User: The target is an archaeal protein containing the N-terminal domain of the transcription regulator PadR.

Target sequence: MTRAVNERMVKSFLDLFVLSLLDNGGKHGYEIMRELKVQTGAHIGAGTLYPLLYELEERRLVAGEWMSPTRRSRRVYRITDQGERYRDQSFQGIDRLLKTSTSNSNH

Starting antibody Fv, numbered sequentially along each chain: VH: QVQLQQSGPRLVRPSQTLSLTCAISGDSVSADDIAWSWIRQSPSRGLEWLGRTYLLLDWINEYAVSVKSRITVNPDTSRNQFTLQLNSVTPEDTALYYCARTDPDINPEGFDYWGQGTLVTVSS VL: QSALTQPASVSGSPGQSITISCTGTSSDPGLIKFLTWYQQHPDKAPKVLLYYATKRWSGVSSRFSGSKSGNTASLTISGLQAEDQADYHCSSLASSDQFVFGGGTKLTVL

Modelled complex:
């Protein structure tokens, strides 16, 4: 039950988790998949993650760039200023909803 | 230069297990960010993805729904290869079998290097 | 049967342009966004032509181009040459983590 609830929450806010992972610099998709699994325990497969990255890039919340590592070219994703604002506003909204819910239930 | 070299028997009897091997040079089967697939091709079904394996903290296996109950794909890090086992074969499993590589960070939804192909006939 | 639908065959004359379609479903719009096109000559493995629906693979001629609209991706071959006669496939990774291929299109150069 805890694991199932955790996975549901990760998928429901996957865009925010991904944007938060990009705080400390650009990452390619495999790094994002690995860090999601390390930090949340949930396995988010390529069929879920890459369409999301495409959507975030279309909305200009991330920027992708083709980089040439020593062995192969990779697409590195970085959060944009607009992405940071979207993430921060979204977390503020969630925090307000949680505070409203906990206030009401304490009565 | 990445190269995939296939080996295995070309004739398998019905109800037996089809086993194929794909040897890798120019890359590692345990390379981060790389997935290794088996794909088959027949006149009646065209190209059909069967399954893949890749290392993401642990080894992950993903299999096509149509063969999930009968298939195993295994990495062999000591020999730098990966294998296909398809159990309980029927003549409908007769096909040209390929191994293939995916680099998810370049093209997560395609196959950039392919083996030479192995025609496997399932017949009495 | 496949989530990706291709015409069985197309034909064209040398020097002309032809277009091969690959149509997905509205229930999985991601099929077209990351679609890969392959060329396959007889007795050879497929080779990537385009990925992300429109990006050319390294070393692929600019005569090959891709486009997408709605649930359809299109491969266009301009300046058709005899060696373009081959089978052409599209593939994608469905949101269910299942790779899917189109049925393939046989291109005949007249």
């Amino acid at each position: 039950m805890t694991r199932a609830v955790n996975e549901r929450m990760v998928k429901s806010f996957l865009d925010l988790f991904v944007l938060s992972l990009l705080d400390n610099g650009g990452k390619h998709g495999y790094e994002i998949m690995r860090e999601l699994k390390v930090q949340t325990g949930a396995h988010i497969g390529a069929g879920t993650l890459y369409p999301l990255l495409y959507e975030l890039e279309e909305r200009r919340l991330v920027a992708g760039e083709w980089m040439s590592p020593t062995r192969r070219s990779r697409r590195v994703y970085r959060i944009t200023d607009q992405g940071e604002r979207y993430r921060d506003q979204s977390f503020q909204g969630i925090d307000r909803l949680l505070k409203t819910s906990t206030s009401n239930s304490n009565h | 230069q990445v190269q995939l070299q296939q080996s295995g028997p070309r004739l398998v009897r019905p109800s037996q297990t089809l086993s194929l091997t794909c040897a890798i040079s120019g890359d590692s089967v345990s390379a981060d960010d790389i997935a290794w697939s088996w794909i088959r091709q027949s006149p009646s079904r065209g190209l059909e993805w069967l399954g893949r394996t890749y290392l993401l903290l642990d080894w992950i296996n993903e299999y096509a729904v149509s063969v999930k109950s009968r298939i195993t794909v295994n990495p062999d890090t000591s020999r730098n290869q990966f294998t296909l086992q398809l159990n309980s074969v029927t003549p409908e499993d007769t096909a040209l079998y390929y191994c293939a590589r995916t680099d998810p960070d370049i093209n997560p939804e395609g196959f950039d290097y392919w083996g030479q192909g192995t025609l496997v006939t399932v017949s009495s | 049967q496949s989530a990706l639908t291709q015409p069985a065959s197309v034909s064209g004359s040398p020097g002309q342009s032809i277009t091969i379609s690959c149509t997905g479903t509205s229930s999985d719009p991601g099929l077209i966004k990351f679609l890969t096109w392959y060329q396959q000559h007889p007795d050879k493995a497929p080779k990537v032509l385009l990925y992300y629906a429109t990006k050319r693979w390294s070393g692929v001629s600019s005569r090959f181009s891709g486009s997408k609209s709605g649930n359809t991706a299109s491969l266009t071959i301009s300046g058709l040459q005899a060696e373009d006669q081959a089978d052409y496939h599209c593939s994608s990774l469905a949101s269910s983590d299942q790779f899917v291929f189109g049925g393939g299109t046989k291109l005949t150069v007249l």

Advisor: All structures and outcomes here are computed predictions, and none comes from an experiment.

User: What does light-chain K33Y do in the first trial?

Advisor: K33Y comes out ahead in the prediction and becomes the incumbent. In CDR-L1, Lys33 rests against target Tyr54 alone. Tyrosine keeps that contact, extends to target Pro51 and Glu55, and hydrogen-bonds to Glu55. A broad ring with a polar tip plausibly suits this helix face, which offers both rings to lie against and a carboxylate.

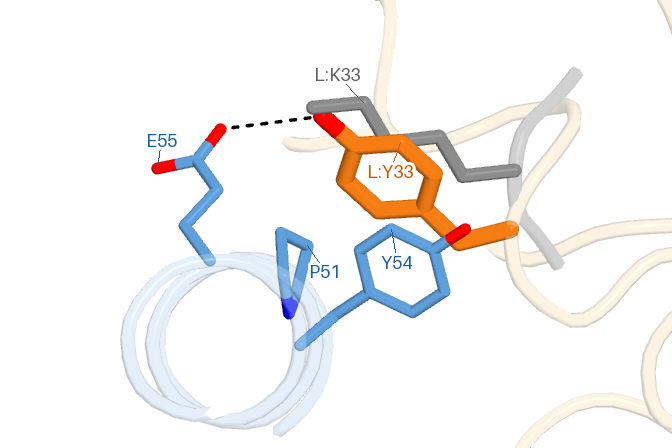
Light-chain K33Y, with the old side chain gray, the new one orange, and target Pro51, Tyr54 and Glu55 blue. Dashes in these pictures mark polar contacts in a single prediction; the discussion ignores those that don't recur across predictions.

User: What about light-chain Y33D?

Advisor: Y33D is a poorer predicted binder, so tyrosine stays. Aspartate touches target Tyr54 but loses Pro51 and Glu55, including the hydrogen bond. Its negative charge may also be unwelcome near that glutamate.

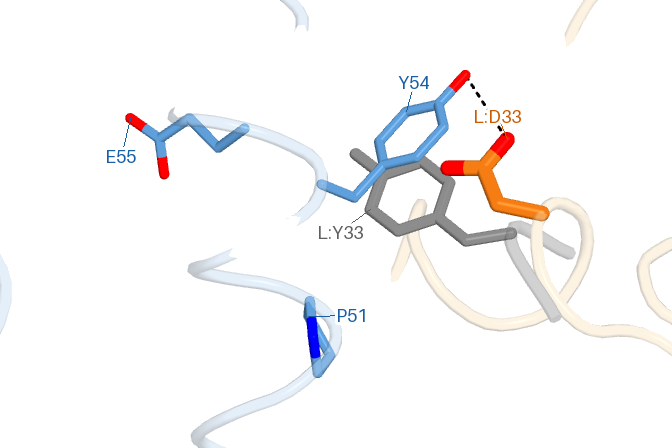
Light-chain Y33D beside target Pro51, Tyr54 and Glu55.

User: And heavy-chain D33Y with light-chain K55Y?

Advisor: D33Y/K55Y leaves the prediction about level, and neither mutation is kept. In CDR-H1, the tyrosine gives up salt bridges to target Arg72 and Arg74, but lies against Tyr30 and Arg74 and bonds to Tyr30 through its own backbone. In CDR-L2, the other tyrosine retains target Trp66 and adds Arg71. The gains and losses may cancel.

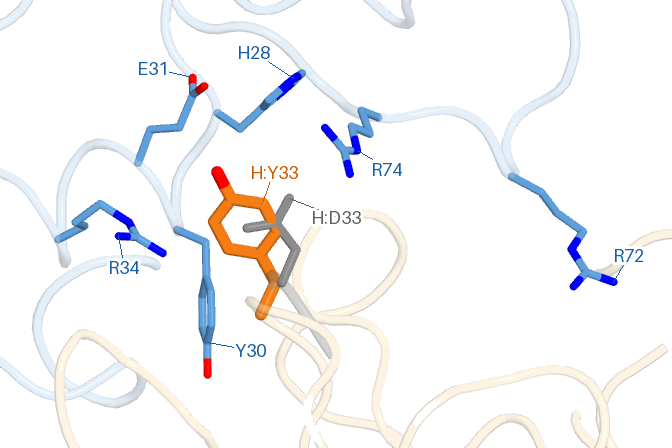
Heavy-chain D33Y among target residues including Tyr30, Arg72 and Arg74.

User: How does light-chain Y33A fare?

Advisor: The modelled interaction gets weaker with Y33A, and the incumbent stands. Alanine makes no steady contact where tyrosine covers three residues of the target helix. The hydrogen bond from light-chain Lys68 to target Tyr54 also disappears.

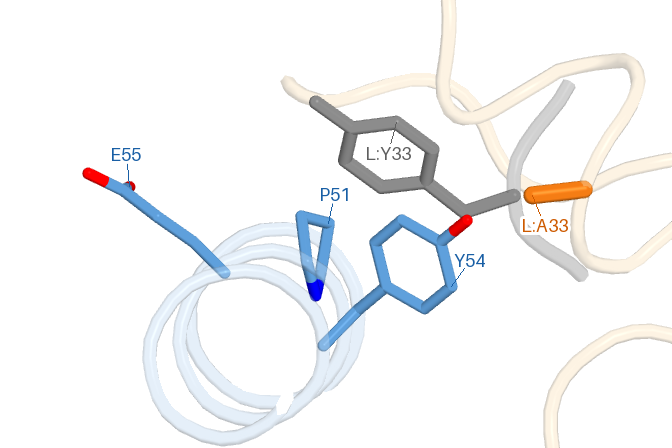
Light-chain Y33A with target Pro51, Tyr54 and Glu55.

User: And light-chain Y33M?

Advisor: Y33M is disfavored by the calculation and is dropped. Methionine reaches target Pro51 and Tyr54 but misses Glu55, and heavy-chain Asp33 loses its salt bridge to target Arg72. Hydrophobic bulk alone seems unable to replace the ring and its hydroxyl.

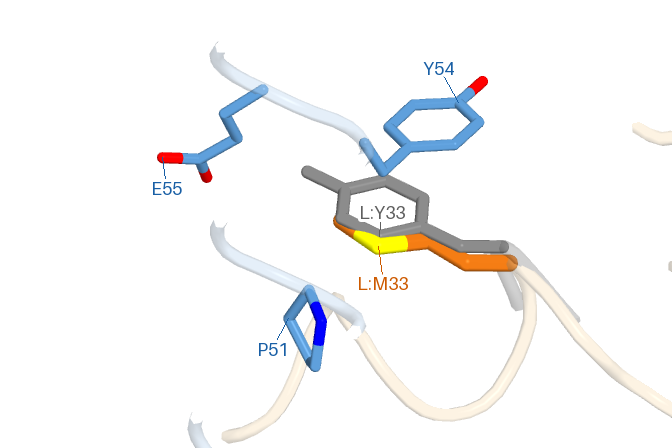
Light-chain Y33M facing target Pro51, Tyr54 and Glu55.

User: What happens with light-chain D97E?

Advisor: D97E makes essentially no difference to the prediction, so aspartate remains. This CDR-L3 residue already touches target Gly45 and hydrogen-bonds to the backbone of Ala46 and Gly47. The longer glutamate keeps all that, rests against Gly47 and adds a bond to the backbone of target Thr48. Either carboxylate appears adequate at the start of this helix.

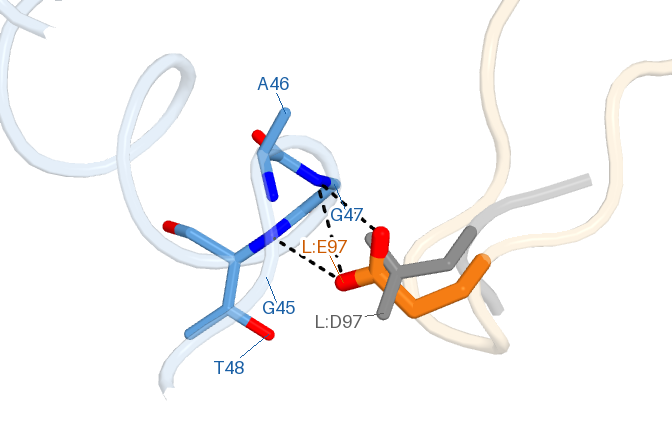
Light-chain D97E near target Gly45, Ala46, Gly47 and Thr48.

User: What about light-chain Y33V/A94D?

Advisor: Y33V/A94D comes out behind, leaving the incumbent in place. Valine holds on to target Tyr54 but loses Pro51 and Glu55. In CDR-L3, residue 94 only grazes target Gly47 before and after. The lost tyrosine contacts are the likelier cause, although this trial cannot separate the mutations.

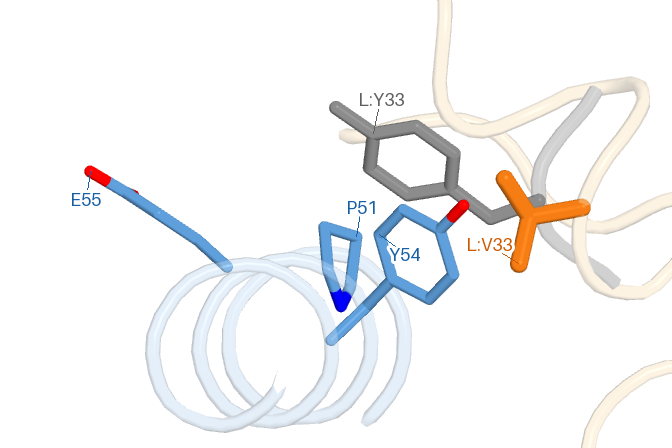
Light-chain Y33V alongside target Pro51, Tyr54 and Glu55.

User: And light-chain Y33N?

Advisor: Y33N gives a poorer predicted binder and is set aside. Asparagine contacts only target Tyr54, and light-chain Asp97 loses its contact with target Gly45. Since a neutral amide also falls short, charge is probably not the whole problem with aspartate here: both lack tyrosine's reach.

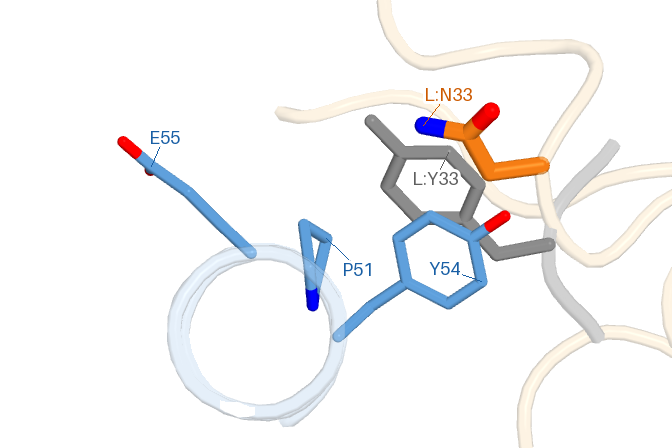
Light-chain Y33N next to target Pro51, Tyr54 and Glu55.

User: What does light-chain A94T do?

Advisor: A94T is favored by the calculation and joins K33Y in the incumbent. Threonine, like alanine, only brushes target Gly47, so local contacts do not explain the gain. The differences lie in the heavy chain: Asp103 gains a salt bridge to target Arg74, Ile106 meets the same arginine, and Asp105 settles against target Tyr30. Meanwhile, heavy-chain Asp33 loses its bridge to target Arg72, and Asp105 its hydrogen bond to target His28. An indirect effect on how the loops sit is possible.

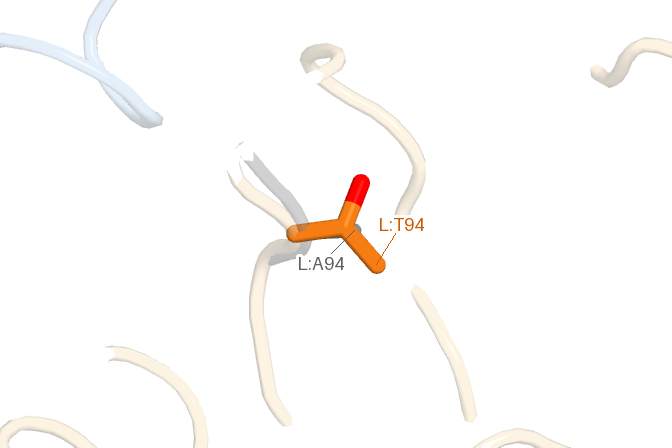
Light-chain A94T, with no target residue close enough to be drawn.

User: How about heavy-chain D105Q?

Advisor: With D105Q the modelled interaction gets weaker, so aspartate is retained. In CDR-H3, Asp105 hydrogen-bonds to target Tyr50 and to the backbone of Gly29 and Tyr30. Glutamine trades those bonds for one to target Arg74, while heavy-chain Asp33 and Asp103 lose their salt bridges to that arginine. The site seems to suit a short carboxylate that can accept several hydrogen bonds at once.

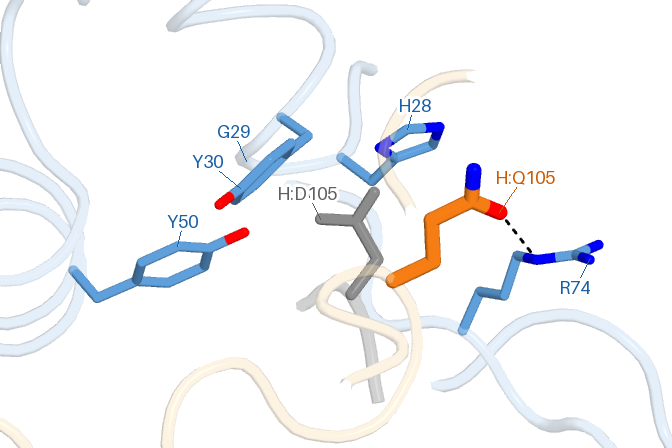
Heavy-chain D105Q amid target His28, Gly29, Tyr30, Tyr50 and Arg74.

User: And heavy-chain L57N with light-chain T94L?

Advisor: L57N/T94L falls behind in the prediction, and neither mutation carries forward. In CDR-H2, Leu57 nestles against target Arg34, Lys37 and Val38, whereas asparagine hardly reaches them. The valine and the carbon stems of arginine and lysine make a natural surface for leucine. Light-chain residue 94 still just skims target Gly47, and salt bridges rearrange elsewhere. Either mutation could contribute to the loss.

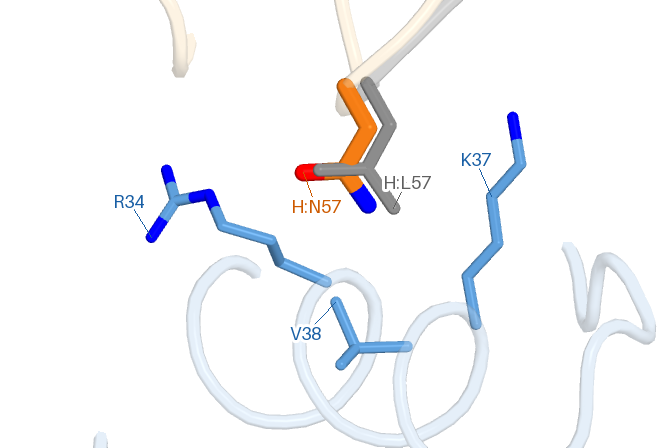
Heavy-chain L57N opposite target Arg34, Lys37 and Val38.

User: What does light-chain Y33V do by itself?

Advisor: Y33V is a far poorer predicted binder than the incumbent, which stays. Valine again keeps only target Tyr54, and light-chain Tyr52 loses contact with that residue. Heavy-chain Asp103 and Ile106 also lose their interactions with target Arg74. New hydrogen bonds to target His28 and His43 apparently cannot compensate.

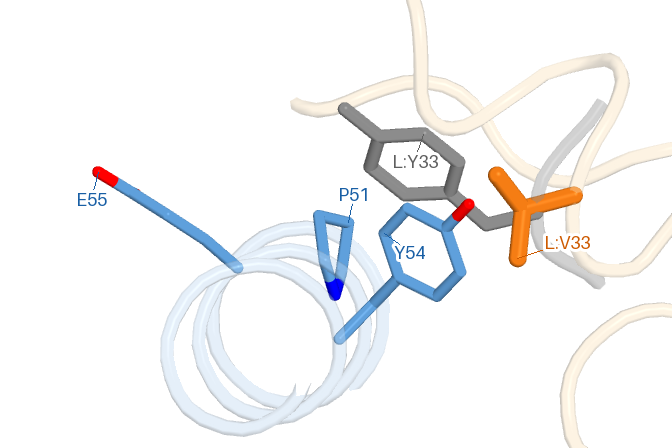
Light-chain Y33V shown with target Pro51, Tyr54 and Glu55.

User: And light-chain Y33D, now that Thr94 is present?

Advisor: Y33D is disfavored in this background too and is discarded. The contacts with target Pro51 and Glu55 vanish as before. Neighboring light-chain Phe34 picks up Pro51, but heavy-chain Asp103 loses its bridge to target Arg74, and Asp105 its backbone bond to target Arg75.

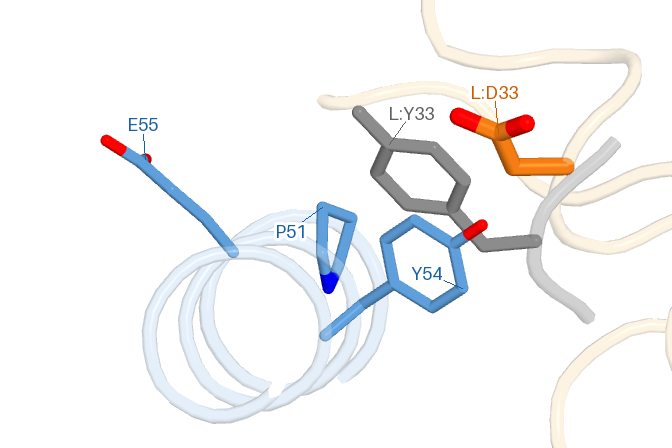
Light-chain Y33D near target Pro51, Tyr54 and Glu55.

User: What about heavy-chain D105L with light-chain F34L?

Advisor: The modelled interaction gets much weaker with D105L/F34L, so the incumbent holds. Heavy-chain Leu105 still lies against target His28 and Arg74, but its side chain cannot hydrogen-bond to Gly29, Tyr30 or Tyr50. Other heavy-chain salt bridges to Arg74 go too. In CDR-L1, Leu34 keeps target Tyr50 and exchanges Tyr54 for Pro51. The resemblance to D105Q suggests that losing the carboxylate matters, though each mutation's share is unknown.

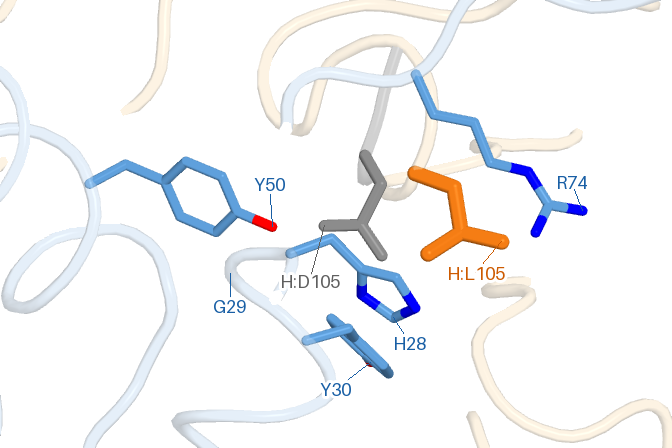
Heavy-chain D105L with target His28, Gly29, Tyr30, Tyr50 and Arg74.

User: And heavy-chain P104F with light-chain Y33A?

Advisor: P104F/Y33A roughly ties with the incumbent in the calculation and is not adopted. In CDR-H3, Pro104 rests on target Tyr30 and Tyr50. Phenylalanine instead spans target Tyr30, Met33 and Ala46, while keeping the backbone hydrogen bond to Tyr50. Light-chain Ala33 touches only target Tyr54. Because Y33A alone is disfavored in an earlier background, the tie hints that phenylalanine offsets a loss.

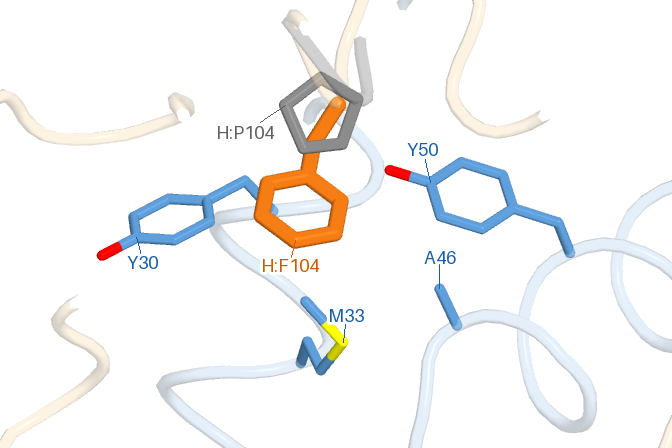
Heavy-chain P104F beside target Tyr30, Met33, Ala46 and Tyr50.

User: How does heavy-chain P104F/I106E fare?

Advisor: P104F/I106E comes out ahead in the prediction and becomes the incumbent. Phe104 again reaches target Met33 and Ala46, this time with light-chain Tyr33 intact. Heavy-chain residue 106 leaves target Arg72 and Arg74 for Ser73. Heavy-chain Asp103 switches its salt bridge from target Arg74 to Arg72, which heavy-chain Asp33 also regains. The larger ring plausibly covers a hydrophobic patch, and glutamate may suit the arginine-rich loop, although it forms no salt bridge itself. Neither mutation is tried alone, so the credit belongs to the pair.

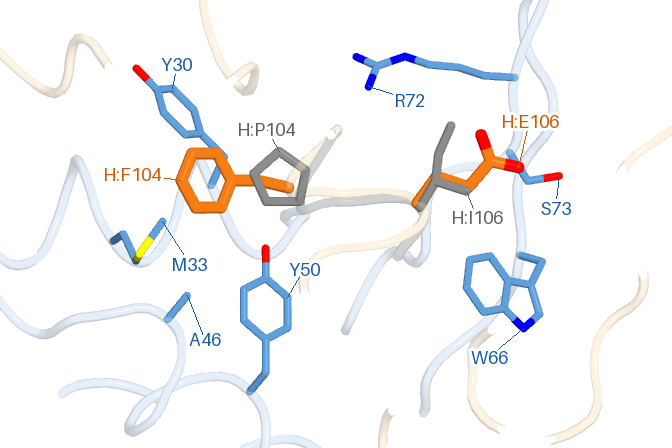
Heavy-chain P104F/I106E with target residues including Tyr30, Met33, Ala46, Arg72 and Ser73.

User: What about heavy-chain L55V?

Advisor: Predicted binding is about unchanged by L55V, and leucine stays. This CDR-H2 residue hydrogen-bonds to target Tyr30 through its own backbone, which valine does too, probably explaining the tolerance. Nearby, heavy-chain Leu56 gains contact with target Lys37 as heavy-chain Asp58 loses its salt bridge there, and heavy-chain Tyr54 stops leaning on target His43.

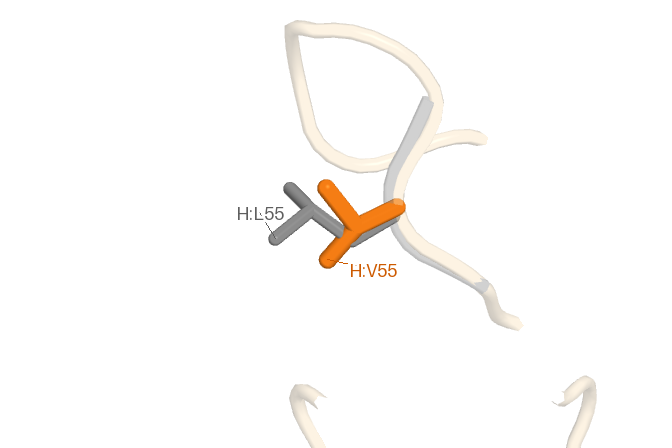
Heavy-chain L55V, with no target residue near enough to show.

User: Which design is best overall, and what does this target want from a binder?

Advisor: The best carries light-chain K33Y/A94T and heavy-chain P104F/I106E. It is a far better predicted binder than the start, and its interface is modelled with confidence.

Its sequence: VH: QVQLQQSGPRLVRPSQTLSLTCAISGDSVSADDIAWSWIRQSPSRGLEWLGRTYLLLDWINEYAVSVKSRITVNPDTSRNQFTLQLNSVTPEDTALYYCARTDFDENPEGFDYWGQGTLVTVSS VL: QSALTQPASVSGSPGQSITISCTGTSSDPGLIYFLTWYQQHPDKAPKVLLYYATKRWSGVSSRFSGSKSGNTASLTISGLQAEDQADYHCSSLTSSDQFVFGGGTKLTVL

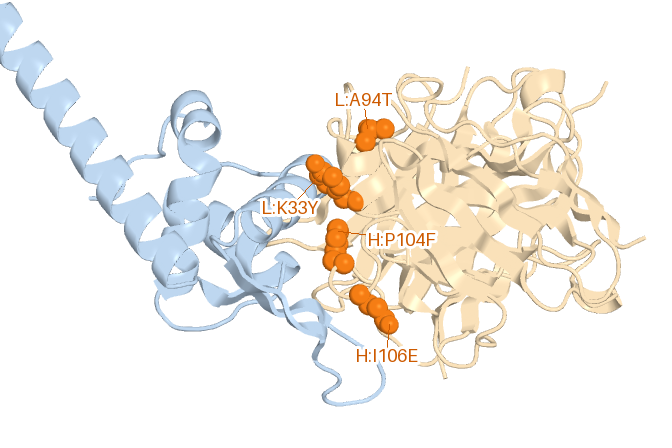
The whole final complex, with the target pale blue, the binder pale orange and the side chains that differ from the start as orange spheres.

The predictions most clearly favor tyrosine at light-chain 33, covering target Pro51 and Tyr54 and bonding to Glu55, and aspartate at heavy-chain 105, bonding to target Tyr50 and the backbone of Gly29 and Tyr30. As a pair, they favor an aromatic ring at heavy-chain 104, against target Tyr30, Met33 and Ala46, and glutamate at heavy-chain 106, beside the target's basic loop. They also prefer threonine to alanine at light-chain 94, for reasons its own contacts leave open.

Hydrophobic heavy-chain Leu57 and aromatic light-chain Phe34 look worth keeping, though that evidence comes only from paired mutations. Light-chain 97 accepts either acidic residue, and heavy-chain 55 either leucine or valine. What the predictions chiefly advise against is a small or non-aromatic replacement for light-chain Tyr33, or removing the carboxylate from heavy-chain 105.